Scientist: The site on this peptidase S26 domain-containing protein from Streptosporangiaceae is largely loops and short helices, rich in polar side chains. How does a minibinder grip a surface that water already serves so well?

The target is: MWYLVILSAVIAGGLAVARRRLVIVQVTGPSMLPVYRSGDRVLIRRVAGSRLRRGQVVVFESALEGRWRTGPLSAPKDSKWLIKRVAALPGDPVPPKVTHAVNAPEGALVPEGRLVVIGDGPASADSRNWGYLPADRVLGVVVRRLSPAEGSGVSS

The 63-residue starting binder is: EEEIDFKDKDPKKLSESEMRAFFKQYNEAIWGDGGDEKSKYYYNIMKELQKSPRFRKIMEEYQ

Co-folded model of the target and the binder:
Amino acid sequence: MWYLVILSAVIAGGLAVARRRLVIVQVTGPSMLPVYRSGDRVLIRRVAGSRLRRGQVVVFESALEGRWRTGPLSAPKDSKWLIKRVAALPGDPVPPKVTHAVNAPEGALVPEGRLVVIGDGPASADSRNWGYLPADRVLGVVVRRLSPAEGSGVSS
Amino acid sequence: EEEIDFKDKDPKKLSESEMRAFFKQYNEAIWGDGGDEKSKYYYNIMKELQKSPRFRKIMEEYQ
Repeated sequence: MWYLVILSAVIAGGLAVARRRLVIVQVTGPSMLPVYRSGDRVLIRRVAGSRLRRGQVVVFESALEGRWRTGPLSAPKDSKWLIKRVAALPGDPVPPKVTHAVNAPEGALVPEGRLVVIGDGPASADSRNWGYLPADRVLGVVVRRLSPAEGSGVSS
Repeated sequence: EEEIDFKDKDPKKLSESEMRAFFKQYNEAIWGDGGDEKSKYYYNIMKELQKSPRFRKIMEEYQ
């Protein structure tokens, strides 16, 4: 009897912690077409920068008038959120298609606290244009698309 | 249609249509082949355009 009560409490506690790390955001722009469309709602797991992996799709706070904000992230409703795929992590080589945007010499590594992100879509403003993404602007990784599936064939 | 040549164009005088064409050509030019002379040519123009508020507004469409 008490084993089941203890097990249930552990499970409930774990679910409560997991729920605090999940956020729903609406993303904008064509940069991840056809997988994600402007206006799609996505489920995000909040992630510290050390938990990112190359190839993950991340959501981050957009720059304001060409400048990255510093400090805590804005509330989800108070900012514009962008979605891109992680192409390189700290310690990875800077991708050749990004080297000019960051003034990196051949063979340079991505610095600590920085990421390289690139959109999947045919038209994307990303690290190829504006260089590194500060890792502290990342809200988290996309777990699942929540929008209606019309026209989408991609599983997450 | 035909790729637009930006060699002889003043970046400060591009139309919105030319700016959009440039941005698409820039992305195609550096896909997988970065570090060549073509990529350097396009990036130098991109650096000039990014100083322009007009171009920055257009880039917001592709975020």

Colleague: It has to replace that water with well-fitted contacts. All the structures and outcomes here come from computation, not experiment.

Scientist: The first round puts glutamine in place of Asn27, in the binder's first helix.

Colleague: The starting design has no reliable placement, so Asn27 has no assignable partners. The change ranks worse. The placement stays uncertain, offering no explanation, and the start remains the current lead.

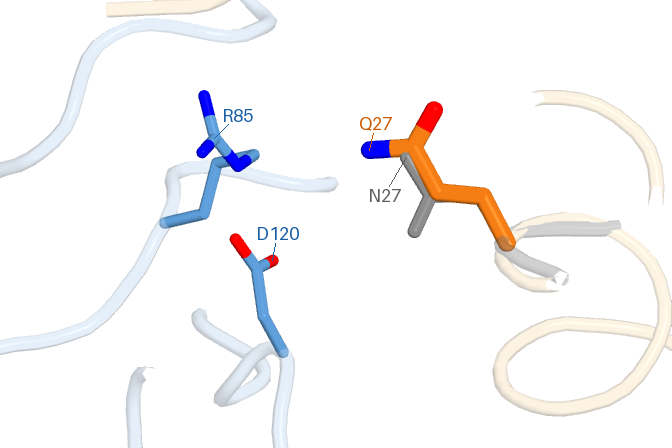
Glutamine (orange) in place of Asn27 (gray), with target Arg85 and Asp120 (blue) and the old binder laid onto the new pose. In every panel, a dashed line is a polar contact in that particular model; the description keeps to bonds found in a majority of the models.

Scientist: What about histidine in place of Tyr43, in the second helix?

Colleague: Tyr43's partners are equally uncertain. The ranking hardly moves, so the change is dropped, although His43 touches and hydrogen-bonds to target His100.

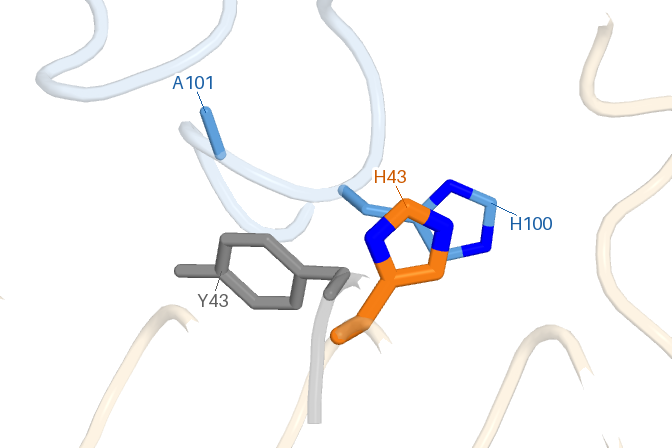
Histidine in place of Tyr43, with target His100 and Ala101.

Scientist: And tyrosine in place of Met46, in the same helix?

Colleague: Met46 also has no assignable contacts. This design is far more likely to bind, by the model, and becomes the current lead. Tyr46 rests against target Asn129 and Trp130. Its broad, rigid ring probably seats the helix better than flexible methionine does.

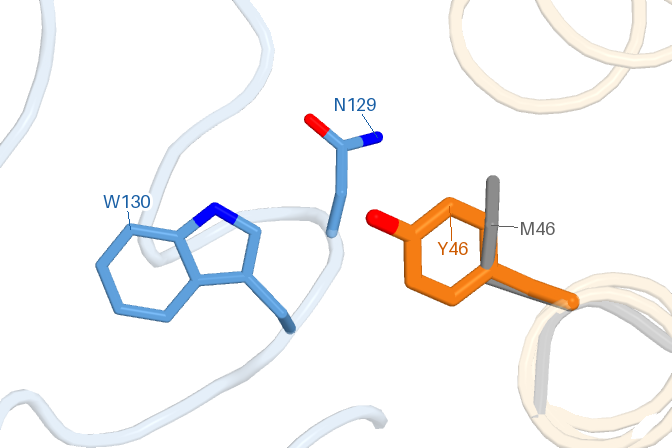
Tyrosine in place of Met46, with target Asn129 and Trp130 and the old binder laid onto the new pose.

Scientist: Next is glutamine in place of Gly35, in a binder loop.

Colleague: Gly35 has no lasting contact with the target. The change is expected to hurt and is dropped. Gln35 finds no steady partner either, but the binder shifts, gaining contacts with target Pro122, Ser124 and Arg128 while its Tyr26 loses hydrogen bonds to target His100 and Asn129. The loop may need glycine's backbone freedom.

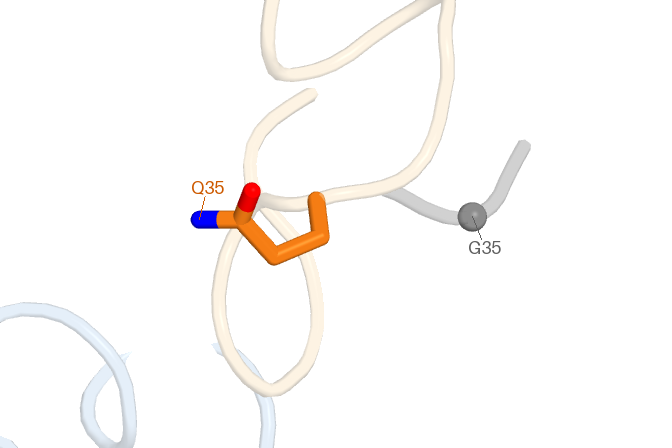
Glutamine in place of Gly35, with the old binder laid onto the new pose and no target residue close enough to draw.

Scientist: How does leucine in place of Lys40 fare?

Colleague: Lys40, in the second helix, lies against target His100. Leucine ranks far worse, and the binder loses its defined placement. Lysine's charge or slender shape may matter here.

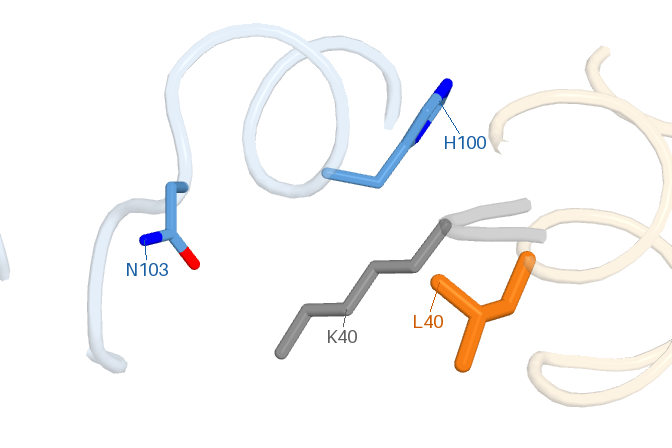
Leucine in place of Lys40, with target His100 and Asn103.

Scientist: And serine in place of Tyr46?

Colleague: That removes the ring touching target Asn129 and Trp130. It is computed to be strongly unfavorable, with no dependable binding arrangement. Serine keeps a hydroxyl, so the ring is probably what counts.

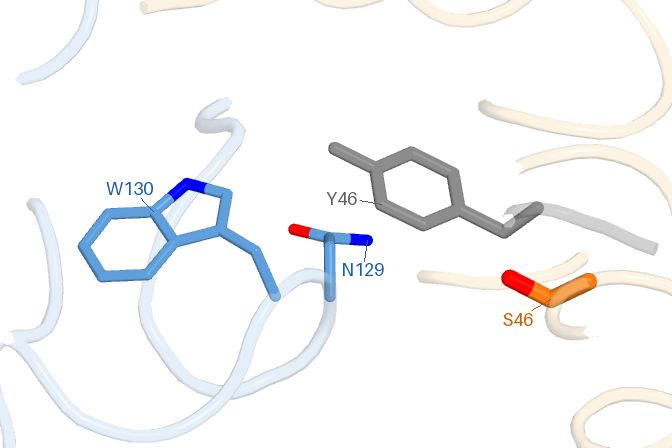
Serine in place of Tyr46, with target Asn129 and Trp130.

Scientist: What does valine in place of Ile30 do?

Colleague: Ile30, in the first helix, touches target Lys97, His100 and Arg128. Valine ranks about the same, so isoleucine stays. Val30 keeps those partners and adds a backbone hydrogen bond to Lys97, while binder Trp31 reaches Arg128. Either branched side chain seems sufficient.

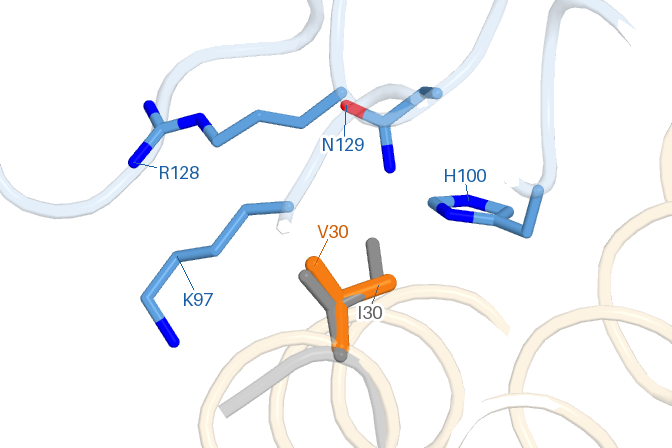
Valine in place of Ile30, with target Lys97, His100, Arg128 and Asn129.

Scientist: Now a pair: glutamine in place of both Asn27 and Gly35.

Colleague: In the current lead, Asn27 hydrogen-bonds to target Asn129, while Gly35 has no steady partner. The pair ranks far worse, and the binder cannot be placed reliably. Each change is unfavorable in an earlier round, so their costs may combine, but no contacts are available to show how.

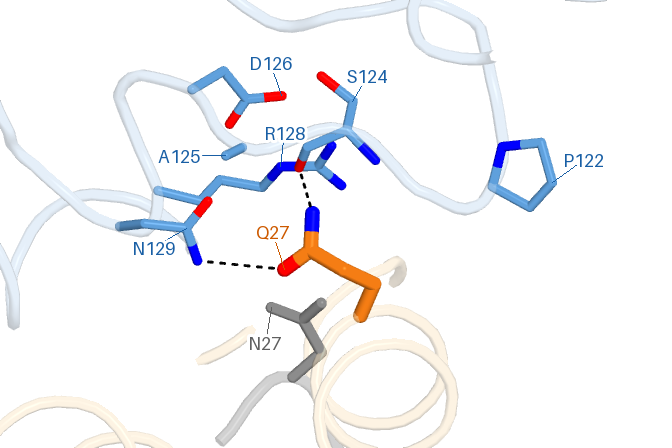
Glutamine in place of Asn27, with target Ser124, Arg128, Asn129 and their neighbors.

Scientist: What if histidine in place of Tyr43 returns, now alongside binder Tyr46?

Colleague: Here Tyr43 touches target His100 and Ala101 and hydrogen-bonds to the Ala101 backbone. The change is expected to help and joins the current lead. His43 keeps both neighbors but bonds to the backbone of target Asn129 instead, and binder Trp31 meets target Arg128. The smaller ring may pay off only once Tyr46 seats the helix.

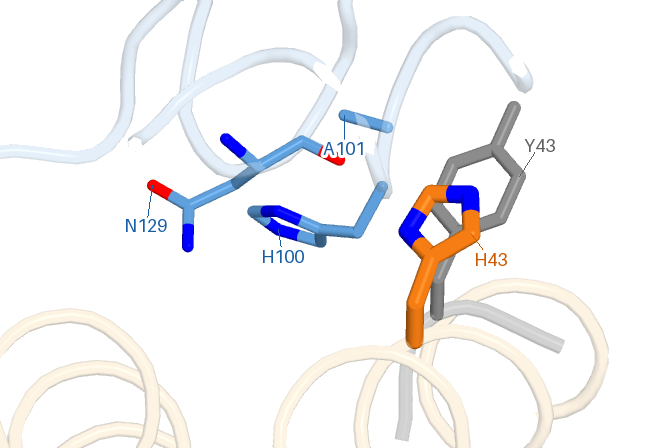
Histidine in place of Tyr43, with target His100, Ala101 and Asn129.

Scientist: The next round combines glutamine in place of Asn27 with aspartate in place of Trp31.

Colleague: In the first helix, Asn27 hydrogen-bonds to target Asn129, and Trp31 leans on target Lys97 and Arg128. The pair ranks better, and both are carried forward. Gln27 keeps the Asn129 bond and adds one to the backbone of target Ser124, while Asp31 forms a salt bridge with Lys97. Longer reach and complementary charge may both contribute, but neither change can take the credit alone.

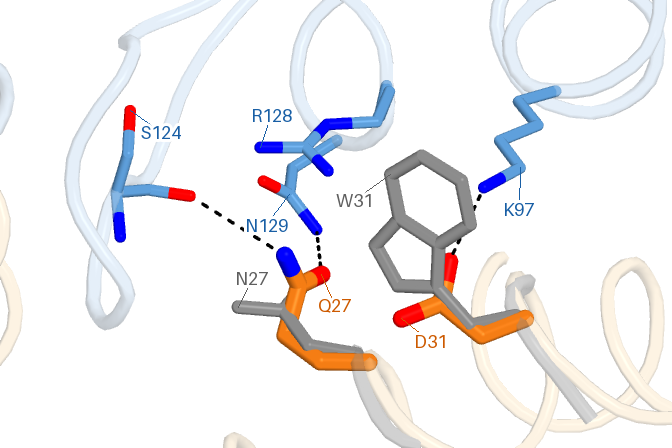
Glutamine in place of Asn27 and aspartate in place of Trp31, with target Lys97, Ser124, Arg128 and Asn129.

Scientist: What about tryptophan in place of Lys40?

Colleague: Lys40 still lies against target His100. By the model, this variant is far less likely to bind, and it has no settled position. As with leucine, a bulky, uncharged side chain seems a poor substitute for a flexible, charged one.

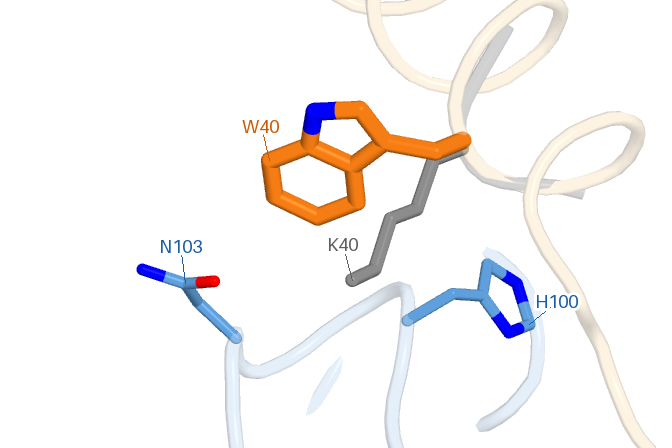
Tryptophan in place of Lys40, with target His100 and Asn103 and the variant laid onto the earlier design's pose.

Scientist: And tyrosine in place of Asp36?

Colleague: Asp36, in the second helix, only grazes target Pro96 and Thr99. The change is computed to be roughly neutral and is not kept. Tyr36 settles against target Thr99 and His100, so added contact need not bring a gain.

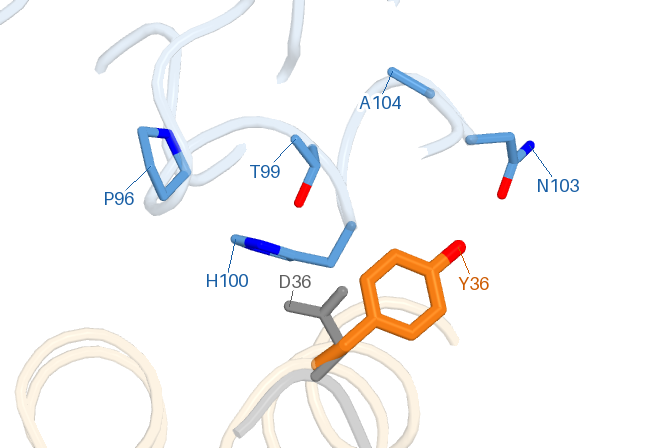
Tyrosine in place of Asp36, with target Pro96, Thr99, His100 and their neighbors.

Scientist: How about tryptophan in place of Tyr26, in the first helix?

Colleague: Tyr26 hydrogen-bonds to target His100 and lies against both it and Asn129. Tryptophan ranks worse. It keeps only Asn129, and binder Phe23, His43 and Tyr62 lose contacts, although Asp31 gains a salt bridge to target Arg128. The larger ring probably cannot reproduce tyrosine's bonding geometry.

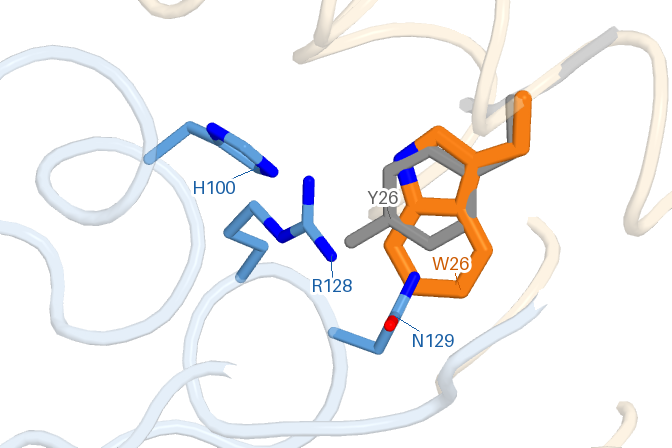
Tryptophan in place of Tyr26, with target His100, Arg128 and Asn129.

Scientist: Then serine in place of Gln27, with arginine in place of Tyr46?

Colleague: Gln27 bonds to target Ser124 and Asn129, and Tyr46 touches Asn129. Together the changes are expected to hurt badly. Ser27 has no steady partner, and although Arg46 touches Asn129 and bonds to its backbone, binder Tyr26 lets go of target His100. Lost reach, the lost ring or both could be responsible.

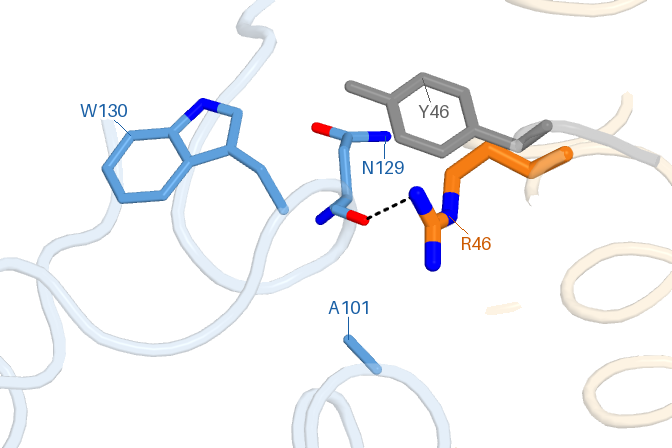
Arginine in place of Tyr46, with target Ala101, Asn129 and Trp130.

Scientist: What happens with histidine in place of Tyr26?

Colleague: Tyr26 spans target His100 and Asn129. The change is computed to be unfavorable. His26 only brushes Asn129, and binder Ile30 and Ser39 lose His100, though Asp36 picks it up. Histidine seems too short, so with tryptophan also ranking worse, tyrosine's particular shape appears to matter.

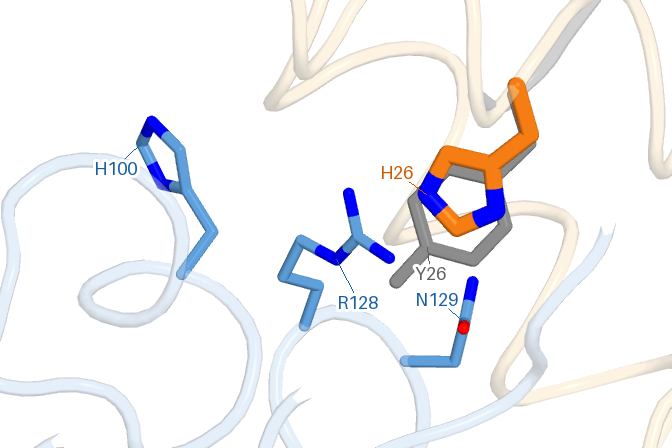
Histidine in place of Tyr26, with target His100, Arg128 and Asn129.

Scientist: And histidine in place of Ser39?

Colleague: Ser39, in the second helix, sits against target His100. The variant is less likely to bind, by the model. His39 touches target Lys97 as well as His100, and new polar contacts appear elsewhere, but binder Tyr26 and Ile30 lose His100. The ring probably crowds out more useful partners.

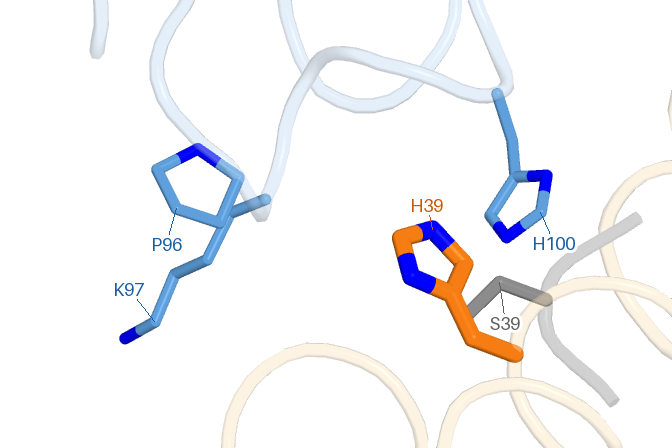
Histidine in place of Ser39, with target Pro96, Lys97 and His100.

Scientist: What about leucine in place of Gln63, at the binder's C-terminus?

Colleague: Gln63 hydrogen-bonds to target Lys80 and touches Leu82. Leucine ranks worse. It keeps the Leu82 contact, but its side chain cannot hydrogen-bond, which likely explains the cost.

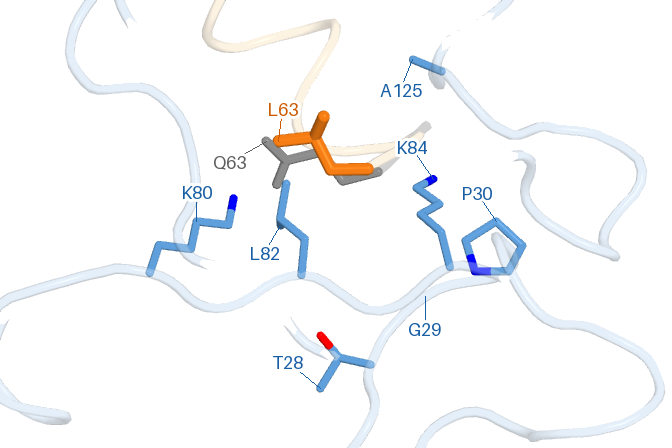
Leucine in place of Gln63, with target Lys80, Leu82 and their neighbors.

Scientist: And histidine in place of Tyr62, in the third helix?

Colleague: Tyr62 lies along target Ala123, Ser124 and Ala125, with a backbone-to-backbone hydrogen bond to Ala125. The change is expected to hurt. His62 keeps that bond and adds one to the Ala123 backbone, but loses Ser124, while binder Tyr26 loses target His100. The smaller ring may cover this loop less well and let the binder shift.

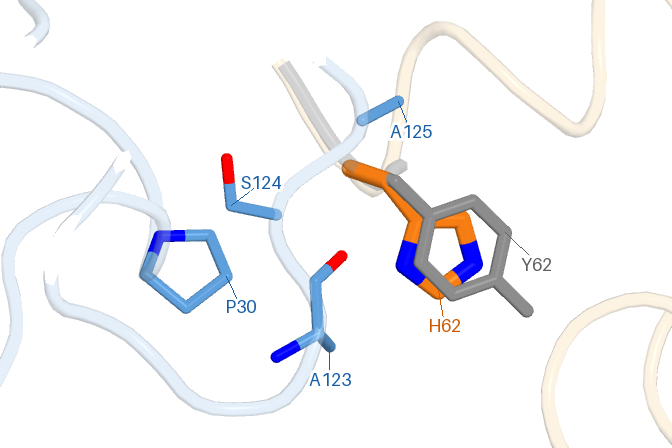
Histidine in place of Tyr62, with target Pro30, Ala123, Ser124 and Ala125.

Scientist: Which design is best overall?

Colleague: The one carrying Gln27, Asp31, His43 and Tyr46. It ranks far better than the start, and its interface is predicted with confidence.

Its sequence is: EEEIDFKDKDPKKLSESEMRAFFKQYQEAIDGDGGDEKSKYYHNIYKELQKSPRFRKIMEEYQ

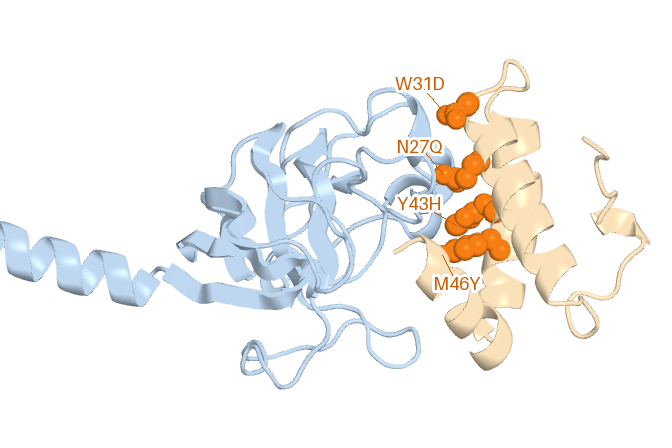
The final complex, with the target pale blue, the binder pale orange and side chains that differ from the start as orange spheres.

Scientist: So what does this target want from a binder?

Colleague: The predictions favor a close fit around target His100 and Asn129. On the binder, that means tyrosine at 46, the clearest single gain, tyrosine at 26 to span both residues, and histidine at 43 once Tyr46 is present. They also favor a small residue at 39, lysine at 40, isoleucine or valine at 30, and glycine in the loop at 35. Binder Gln27 and Asp31 are favored as a pair, bonding to target Ser124 and Asn129 and matching the charge of Lys97.

Toward the binder's C-terminus, they favor Tyr62 along the loop around target Ser124 and a hydrogen-bonding Gln63 beside target Lys80. Binder Phe23 touches that loop too, Arg56 meets target Glu65, and Glu60 pairs with Lys80, though no round tests those three.

The predictions disfavor hydrophobic replacements at 40 and 63, bulk at 39, and trading away the tyrosines at 26, 46 and 62. They also count against gaining new contacts at the price of the hold that binder Tyr26 has on target His100.